Biochemist: A tryptophan sits in a loop of our target, a tail fiber assembly protein from Rahnella, and the binder is a nanobody.

The target sequence: MKIQSYGPFTVRNKLTDEELTLAQNHGIVFIEDTHGNDWYQLQKRFSKDTLKIVYEESNGLIISASHDASTLWPQSFCITELKEFTDNFTLPVSGGNWTFDGNKIVARVYTPLENQEIADEKKRELLDKATNIITPLQDAKELAMASEDELVTLKDWMIFRILVNRIDTSTAPDITWPEIPA

The starting nanobody: QVQLVESGGGLVQAGGSLRLSCAVSGRILFIGLMGWFRQAPGKEREFVATILWDSGLTLYADSVKGRFTISRDTAKNMVFLQMNSLKIEDTALYYCAVQGAGGPIGMNDPNFMQYWGQGTQVTVSS

This is the structural model for those sequences.
């Protein structure tokens, strides 16, 4: 089956009188693909049973996906609809983990540098989170105001922060992240 | 997780100026629209100014036209609001907002905005 794709979409400035009223009163933006297909009209032509995917033309990166096209905004991207997709794929799309190869959804292949950058960001976020939790608990301990439960929580998060700090992100994606304390 | 961080609010005399900034942090795949809304005590959140991310097209509320200027830095994922000739009526909590890929863009409608900041207070005194 031939897969029909549309896009990339760009802002359309040539508006009917009704469209101009919507734009002026509500700031509604209109977009069209390279063949002049209006997005609001085009979405009515999709099947309700298919998954619509919004993707970057140059590399296939999937930006968003939904079974309901009206929840998607393909400006600067392409869109297509798929009847079947891999069991591993899950909604909502986040983190840029999926690409479209022209036929199907596939897992994105990251370079070693990209893998390390993702791991560095995660490490920083986990360290910041731990510090934000630890700091007030340490204050409570120093002032003899900490409950027994707070002291246990403090110790668990301090251990977590030590373990995260020791992670070597150059080994990404082969990293075992410590479990986040309860 | 996408976070919006506003700064630049404060107390200013009527006729004065302030410049607000907002930065997007976290992993956002697409920005369609960014801008500013405000909420005075006891009132609904209202549109101030927005900018289409790709084209730079702007829209302003009538009450701020000629006094406020929105601009963007696409490299840093930042938006700015230069507020000149401030009036007592401009006193409000100013929110940064972003519309990403999650539905149609309405440049002046807060209900279309996907992400919101915590707000920065602007207080204009006589």
């Amino acid at each position: 089956m031939k897969i029909q794709s549309y896009g990339p979409f760009t802002v359309r400035n040539k508006l009917t009188d009704e469209e101009l009223t919507l734009a002026q009163n509500h700031g509604i933006v209109f977009i069209e693909d390279t063949h002049g297909n209006d997005w609001y009209q085009l979405q009515k032509r999709f099947s309700k049973d298919t998954l619509k995917i919004v993707y970057e033309e140059s590399n296939g990166l999937i930006i968003s996906a939904s079974h309901d096209a009206s929840t998607l905004w393909p400006q600067s991207f392409c869109i297509t609809e798929l009847k079947e997709f891999t069991d591993n794929f899950t909604l909502p799309v986040s983190g840029g983990n999926w690409t479209f190869d022209g036929n199907k959804i596939v897992a994105r292949v990251y370079t070693p540098l990209e893998n390390q950058e993702i791991a560095d960001e995660k490490k920083r976020e986990l360290l910041d989170k731990a510090t934000n939790i630890i700091t007030p608990l340490q204050d409570a301990k120093e002032l003899a105001m900490a409950s027994e439960d707070e002291l246990v929580t403090l110790k668990d998060w301090m251990i977590f922060r030590i373990l995260v700090n020791r992670i070597d992100t150059s080994t990404a994606p082969d990293i075992t992240w410590p479990e986040i304390p309860a | 997780q996408v976070q919006l961080v506003e700064s630049g609010g404060g107390l200013v005399q009527a006729g004065g100026s302030l410049r607000l900034s907002c930065a997007v942090s976290g992993r956002i795949l697409f920005i369609g629209l960014m801008g500013w809304f405000r909420q005075a005590p006891g009132k609904e959140r209202e549109f101030v100014a927005t900018i289409l991310w790709d084209s730079g097209l702007t829209l302003y509320a009538d009450s701020v036209k000629g006094r406020f200027t929105i601009s963007r830095d696409t490299a840093k994922n930042m938006v700015f609001l230069q507020m000149n000739s401030l009036k007592i009526e401009d006193t409000a909590l100013y929110y940064c907002a972003v519309q990403g890929a999650g539905g149609p863009i309405g440049m002046n409608d807060p209900n279309f905005m996907q992400y919101w900041g915590q707000g920065t207070q602007v207080t204009v005194s006589s």

What are we judging the mutants by?

Structural biologist: Every structure and every effect on binding here is computed, with no experiment behind it. Residues are numbered straight along each chain, without an antibody scheme. The parent is the best design so far, and the first one has no reliably predicted position on the target.

Biochemist: Would the I105M mutant, in CDR3, outcompete the parent?

Structural biologist: Plausibly not; they look evenly matched. Trading a branched hydrophobic side chain for a flexible one leaves the nanobody's placement uncertain.

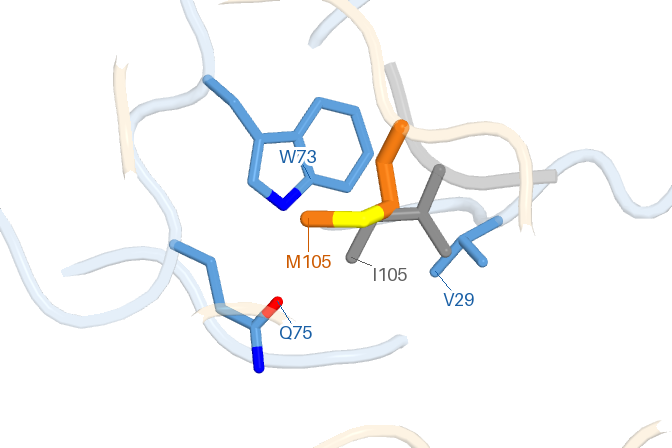
I105M near target V29, W73 and Q75, with the old side chain gray, the new one orange and target residues blue. The close-ups each come from a single predicted structure, whose polar contacts are dashed; a bond that most other predictions lack is treated as absent in the text.

Biochemist: What's the likely effect of A101S, in the same loop?

Structural biologist: Likely no real change. The added hydroxyl doesn't settle the nanobody into place, so I can't assign it a partner.

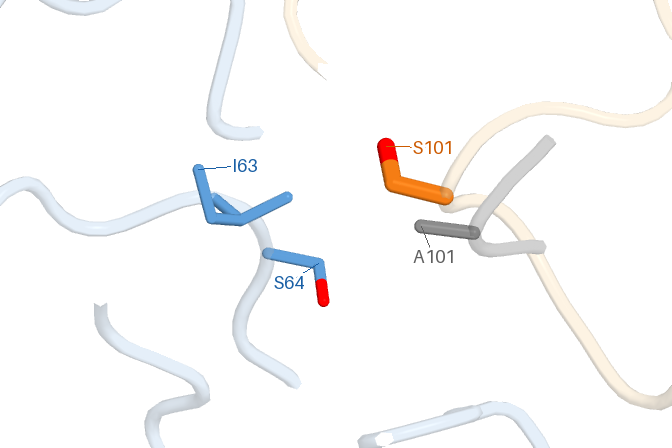
A101S with target I63 and S64.

Biochemist: Which direction does affinity move with F30L, in CDR1?

Structural biologist: It is predicted to stay put. The leucine rests against target F77, whereas the phenylalanine has no dependable placement, but that hydrophobic contact brings no advantage.

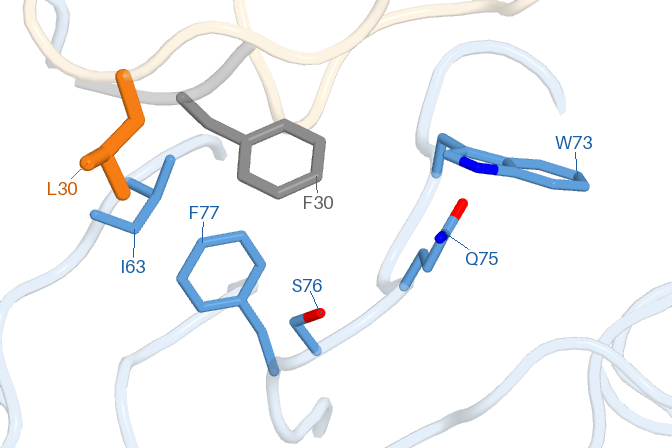
F30L with target I63, W73 and F77.

Biochemist: Does G103A, in CDR3, sacrifice binding strength?

Structural biologist: Yes, predicted strength drops. Alanine adds a methyl group and restricts the backbone, but neither version docks convincingly, so the cause is unclear.

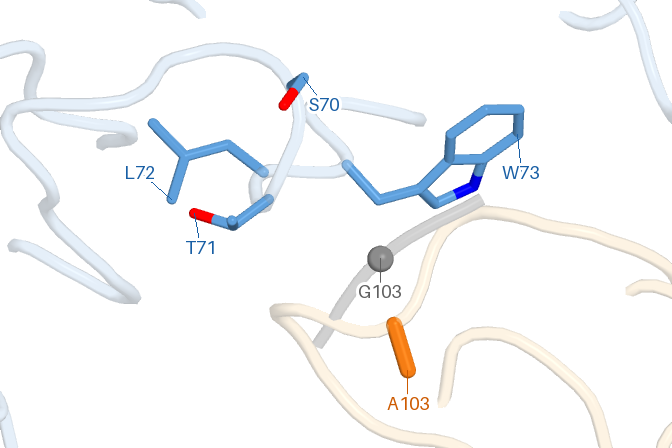
G103A with target T71, L72 and W73.

Biochemist: Would G103S outcompete the parent?

Structural biologist: No, plausibly it would lose. A small polar side chain also falls short of glycine, again without trustworthy contacts to explain why.

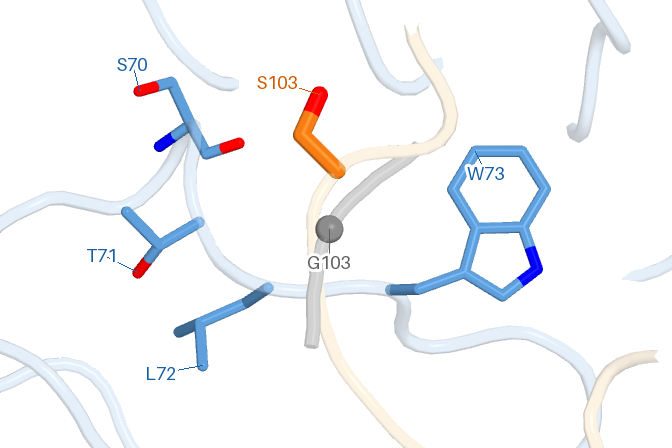
G103S with target T71, L72 and W73.

Biochemist: What's the likely effect of G102L, next door?

Structural biologist: Likely a loss in binding. The loop may need glycine's small size or flexibility here, though the docking remains too uncertain to tell.

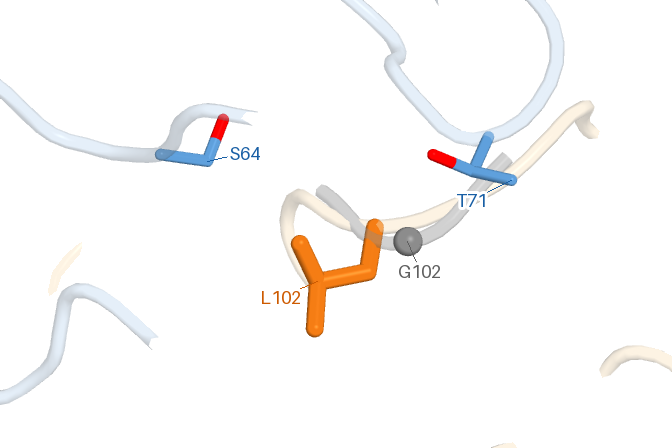
G102L with target S64 and T71.

Biochemist: Which way does affinity move with L29A, in CDR1?

Structural biologist: Downward, in the prediction. Alanine gives up most of leucine's hydrophobic surface, but with neither version firmly placed I can't name a lost contact.

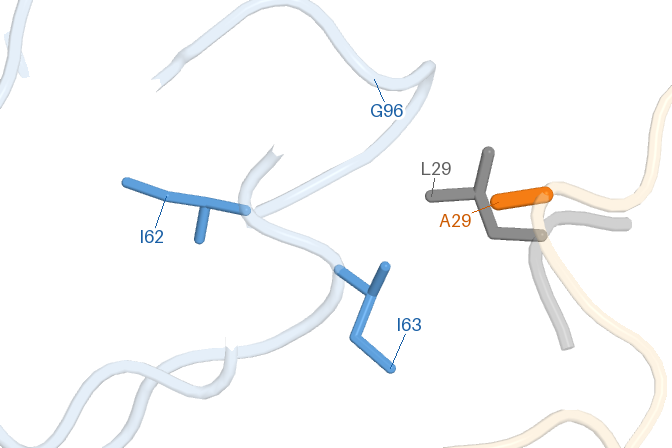
L29A with target I62, I63 and G96.

Biochemist: Does F30G sacrifice binding strength?

Structural biologist: No, predicted strength improves. The nanobody now takes up a defined position, although G30 itself makes no consistent contact with the target. Since leucine here is no better than phenylalanine, I infer that shedding bulk or freeing the backbone lets the loops settle. F30G becomes the parent.

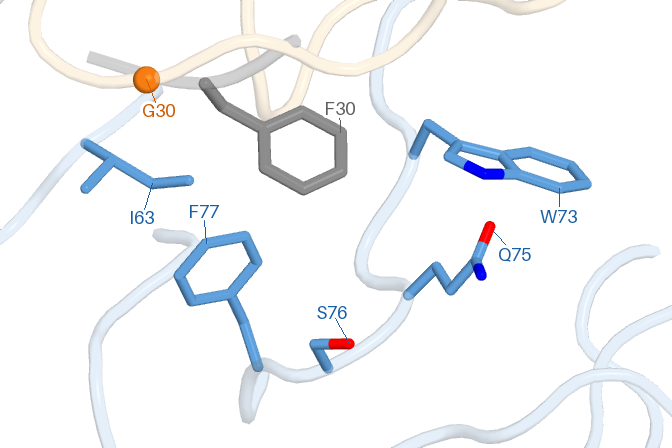
F30G with target I63, W73 and F77.

Biochemist: Would adding G102D outcompete that parent?

Structural biologist: No, plausibly it would lose by a wide margin. In the parent, G102 forms a hydrogen bond with target W73, backbone to backbone. With aspartate, the defined docking disappears. Both a hydrophobic and a charged replacement fare worse, which suggests that this close approach leaves little room for a side chain.

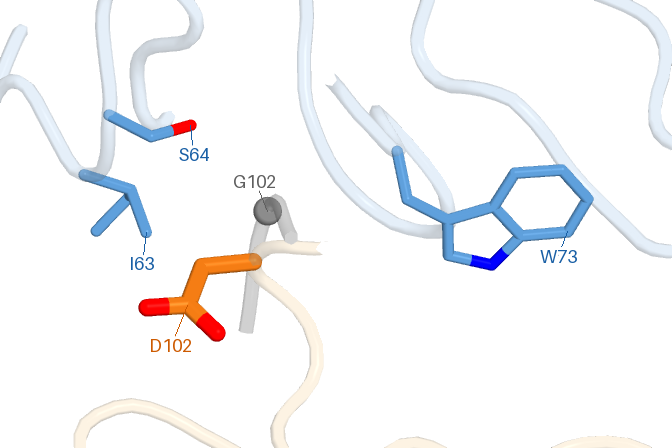
G102D with target I63, S64 and W73.

Biochemist: What's the likely effect of G103L?

Structural biologist: Likely a large gain in binding. The glycine only grazes target T71 and W73, and the leucine only grazes S64 and W73, so its own contacts hardly explain this. Elsewhere, the backbone of binder G102 gains a hydrogen bond to target S64, while binder L57 loses its contact with target V29. Leucine may help by reseating CDR3. The losses with alanine and serine come from a parent that still has F30, so I can't separate side-chain size from background. G103L is carried forward.

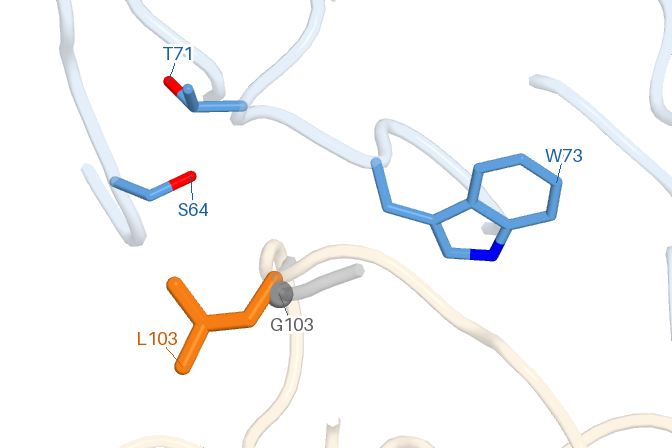
G103L with target S64, T71 and W73.

Biochemist: Which direction does affinity move with L52F, in CDR2?

Structural biologist: Sharply downward, as modelled. L52 lies against target V29, and with phenylalanine the nanobody no longer docks reliably. The ring is hydrophobic too, but probably too bulky or rigid for that space.

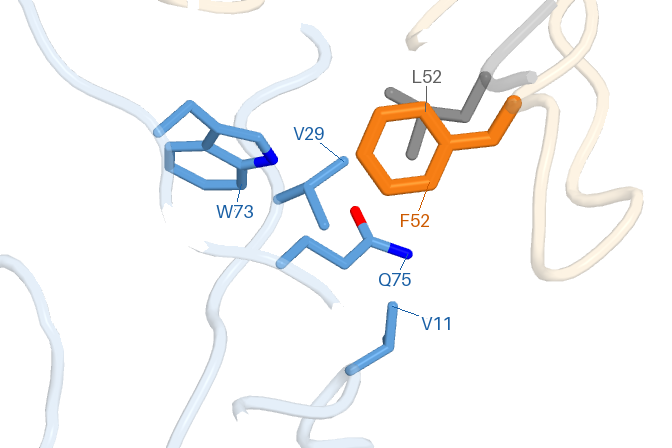
L52F with target V29, W73 and Q75.

Biochemist: Does G106I, in CDR3, sacrifice binding strength?

Structural biologist: No, strength is expected to improve. Glycine just brushes target G27, whereas isoleucine nestles against both G27 and I28. A target glycine leaves its backbone exposed, and with an isoleucine beside it, that plausibly makes a good surface for a hydrophobic side chain to cover. G106I joins the parent.

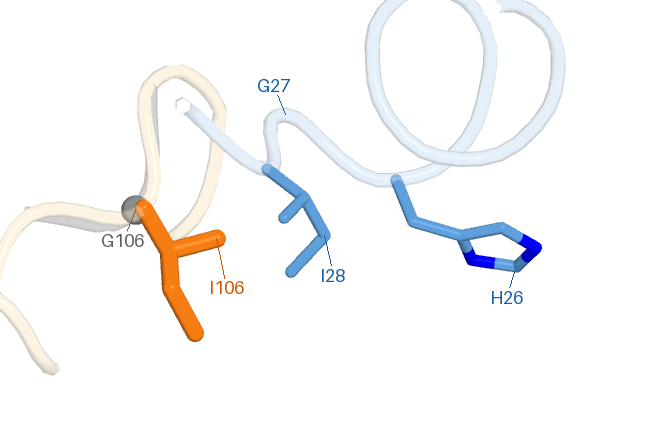
G106I with target H26, G27 and I28.

Biochemist: Would the P104A mutant, in the same loop, outcompete the parent?

Structural biologist: Yes, plausibly it would. Both residues sit against target T71, but alanine also forms a hydrogen bond between its backbone and that of T71. Proline has no amide hydrogen to donate, so restoring one may be the reason. Binder N108 loses its contact with target H26, yet the balance is favorable, and P104A is kept.

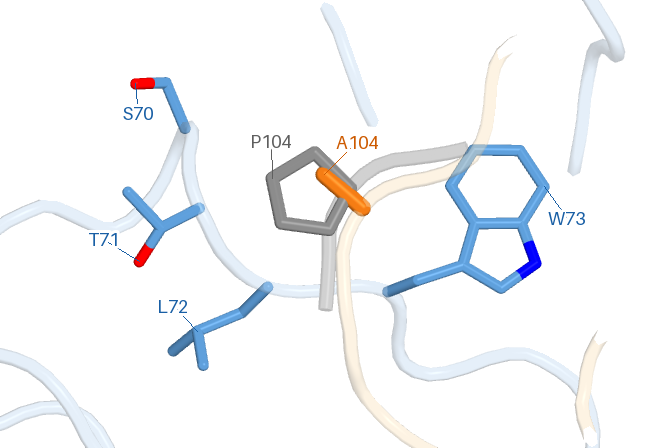
P104A with target S70, T71 and W73.

Biochemist: What's the likely effect of L59R, in CDR2?

Structural biologist: Likely no real change. Leucine skims target A23, Q24 and G27, and arginine skims only A23. This looks like the rim of the interface, where a charge can stay in water. The parent keeps L59.

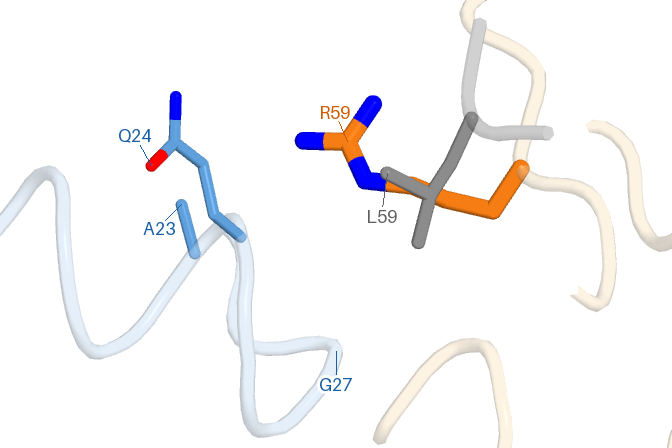
L59R with target A23, Q24 and G27.

Biochemist: Which way does affinity move with L52V?

Structural biologist: Downward, by the prediction. In this parent, L52 fits against target V29 and Q75, and the shorter valine scarcely reaches either. Binder S55, L59 and I105 pick up contacts with target V11, Q24 and V29, respectively, while binder R27 loses target I118. That reshuffling doesn't compensate. With phenylalanine apparently too large and valine too short, leucine seems the best fit of the three.

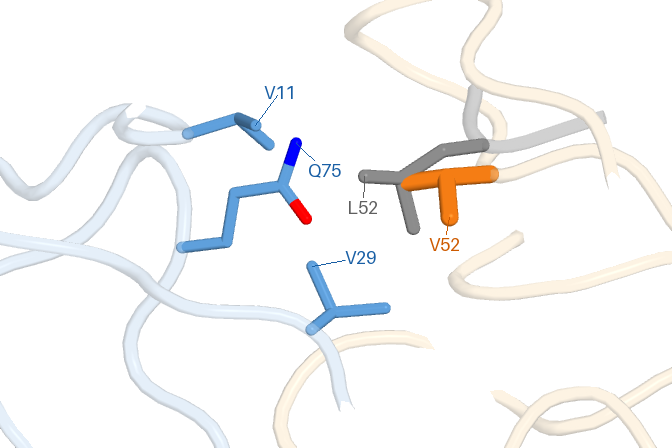
L52V with target V11, V29 and Q75.

Biochemist: Does D54N, also in CDR2, sacrifice binding strength?

Structural biologist: No, predicted strength is preserved. Aspartate and asparagine both hydrogen-bond to target S76, so the negative charge seems dispensable. With nothing gained, D54 stays.

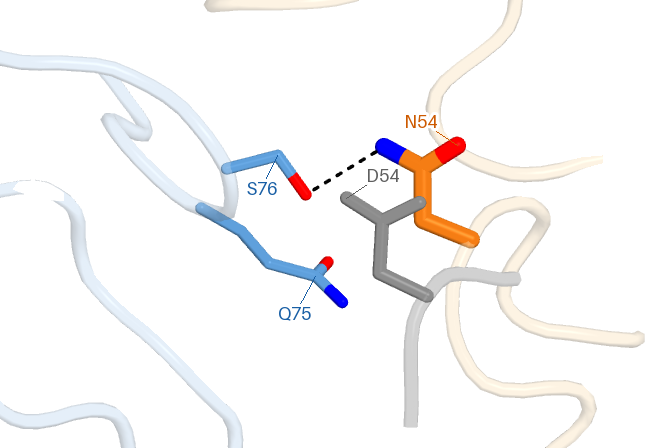
D54N with target Q75 and S76.

Biochemist: Would I105L outcompete the parent?

Structural biologist: Plausibly not; they look level. Either isomer leans on target W73, whose broad ring probably accepts hydrophobic side chains of different shapes. That fits the neutral result with methionine, though that comparison lacks a reliable structure. I105 remains.

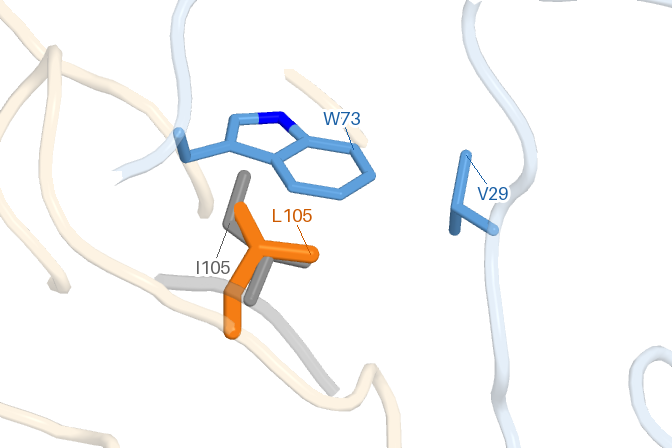
I105L with target V29 and W73.

Biochemist: What's the likely effect of R27W, in CDR1?

Structural biologist: Likely no real change. Arginine lies along target I118, while tryptophan lies against target G95 instead. One contact seems to substitute for the other, and the parent keeps R27.

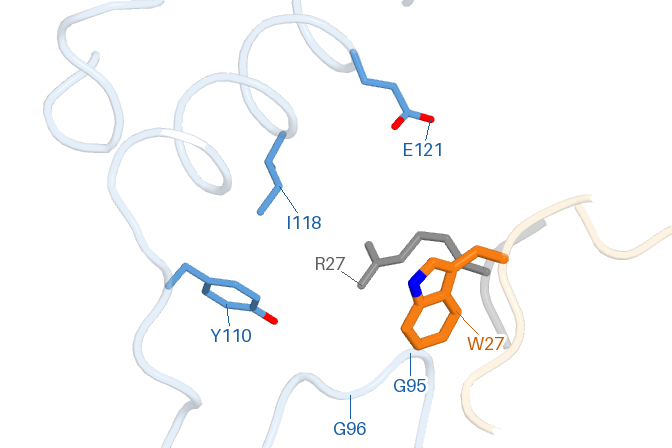
R27W with target G95 and I118.

Biochemist: Which design comes out best overall?

Structural biologist: The one carrying F30G, G103L, P104A and G106I. It is predicted to bind far better than the start, and its interface is modelled with confidence.

Its sequence: QVQLVESGGGLVQAGGSLRLSCAVSGRILGIGLMGWFRQAPGKEREFVATILWDSGLTLYADSVKGRFTISRDTAKNMVFLQMNSLKIEDTALYYCAVQGAGLAIIMNDPNFMQYWGQGTQVTVSS

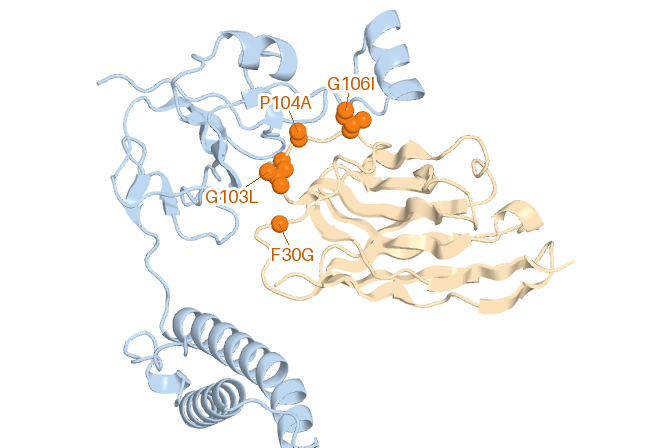
The final complex, with the target pale blue, the binder pale orange and side chains that differ from the start as orange spheres.

Biochemist: So what does this target want from a binder?

Structural biologist: The predictions favor a CDR3 that lays its backbone against the target's loops. Binder G102 hydrogen-bonds to target S64 and W73, A104 to T71, and M107 to G27. That argues for glycine at 102 and alanine over proline at 104. Hydrophobic side chains surround those bonds: binder A101 against target F77, isoleucine or leucine at 105 against W73, I106 against G27 and I28, and M107 against G27 and V29.

In CDR2, they favor leucine at 52 against target V29 and Q75, with binder L57 also on V29 in the final model, and a hydrogen-bonding aspartate or asparagine at 54 for target S76. In CDR1, binder L29 covers target I63 and G96. Glycine at 30 and leucine at 103 are favored too, probably for how they seat the loops, while positions 27 and 59 tolerate quite different chemistry.

The changes the predictions advise against are adding a side chain at 102, swapping L52 for something bulkier or shorter, trimming L29, putting bulk back at 30, and using alanine or serine at 103, at least alongside F30.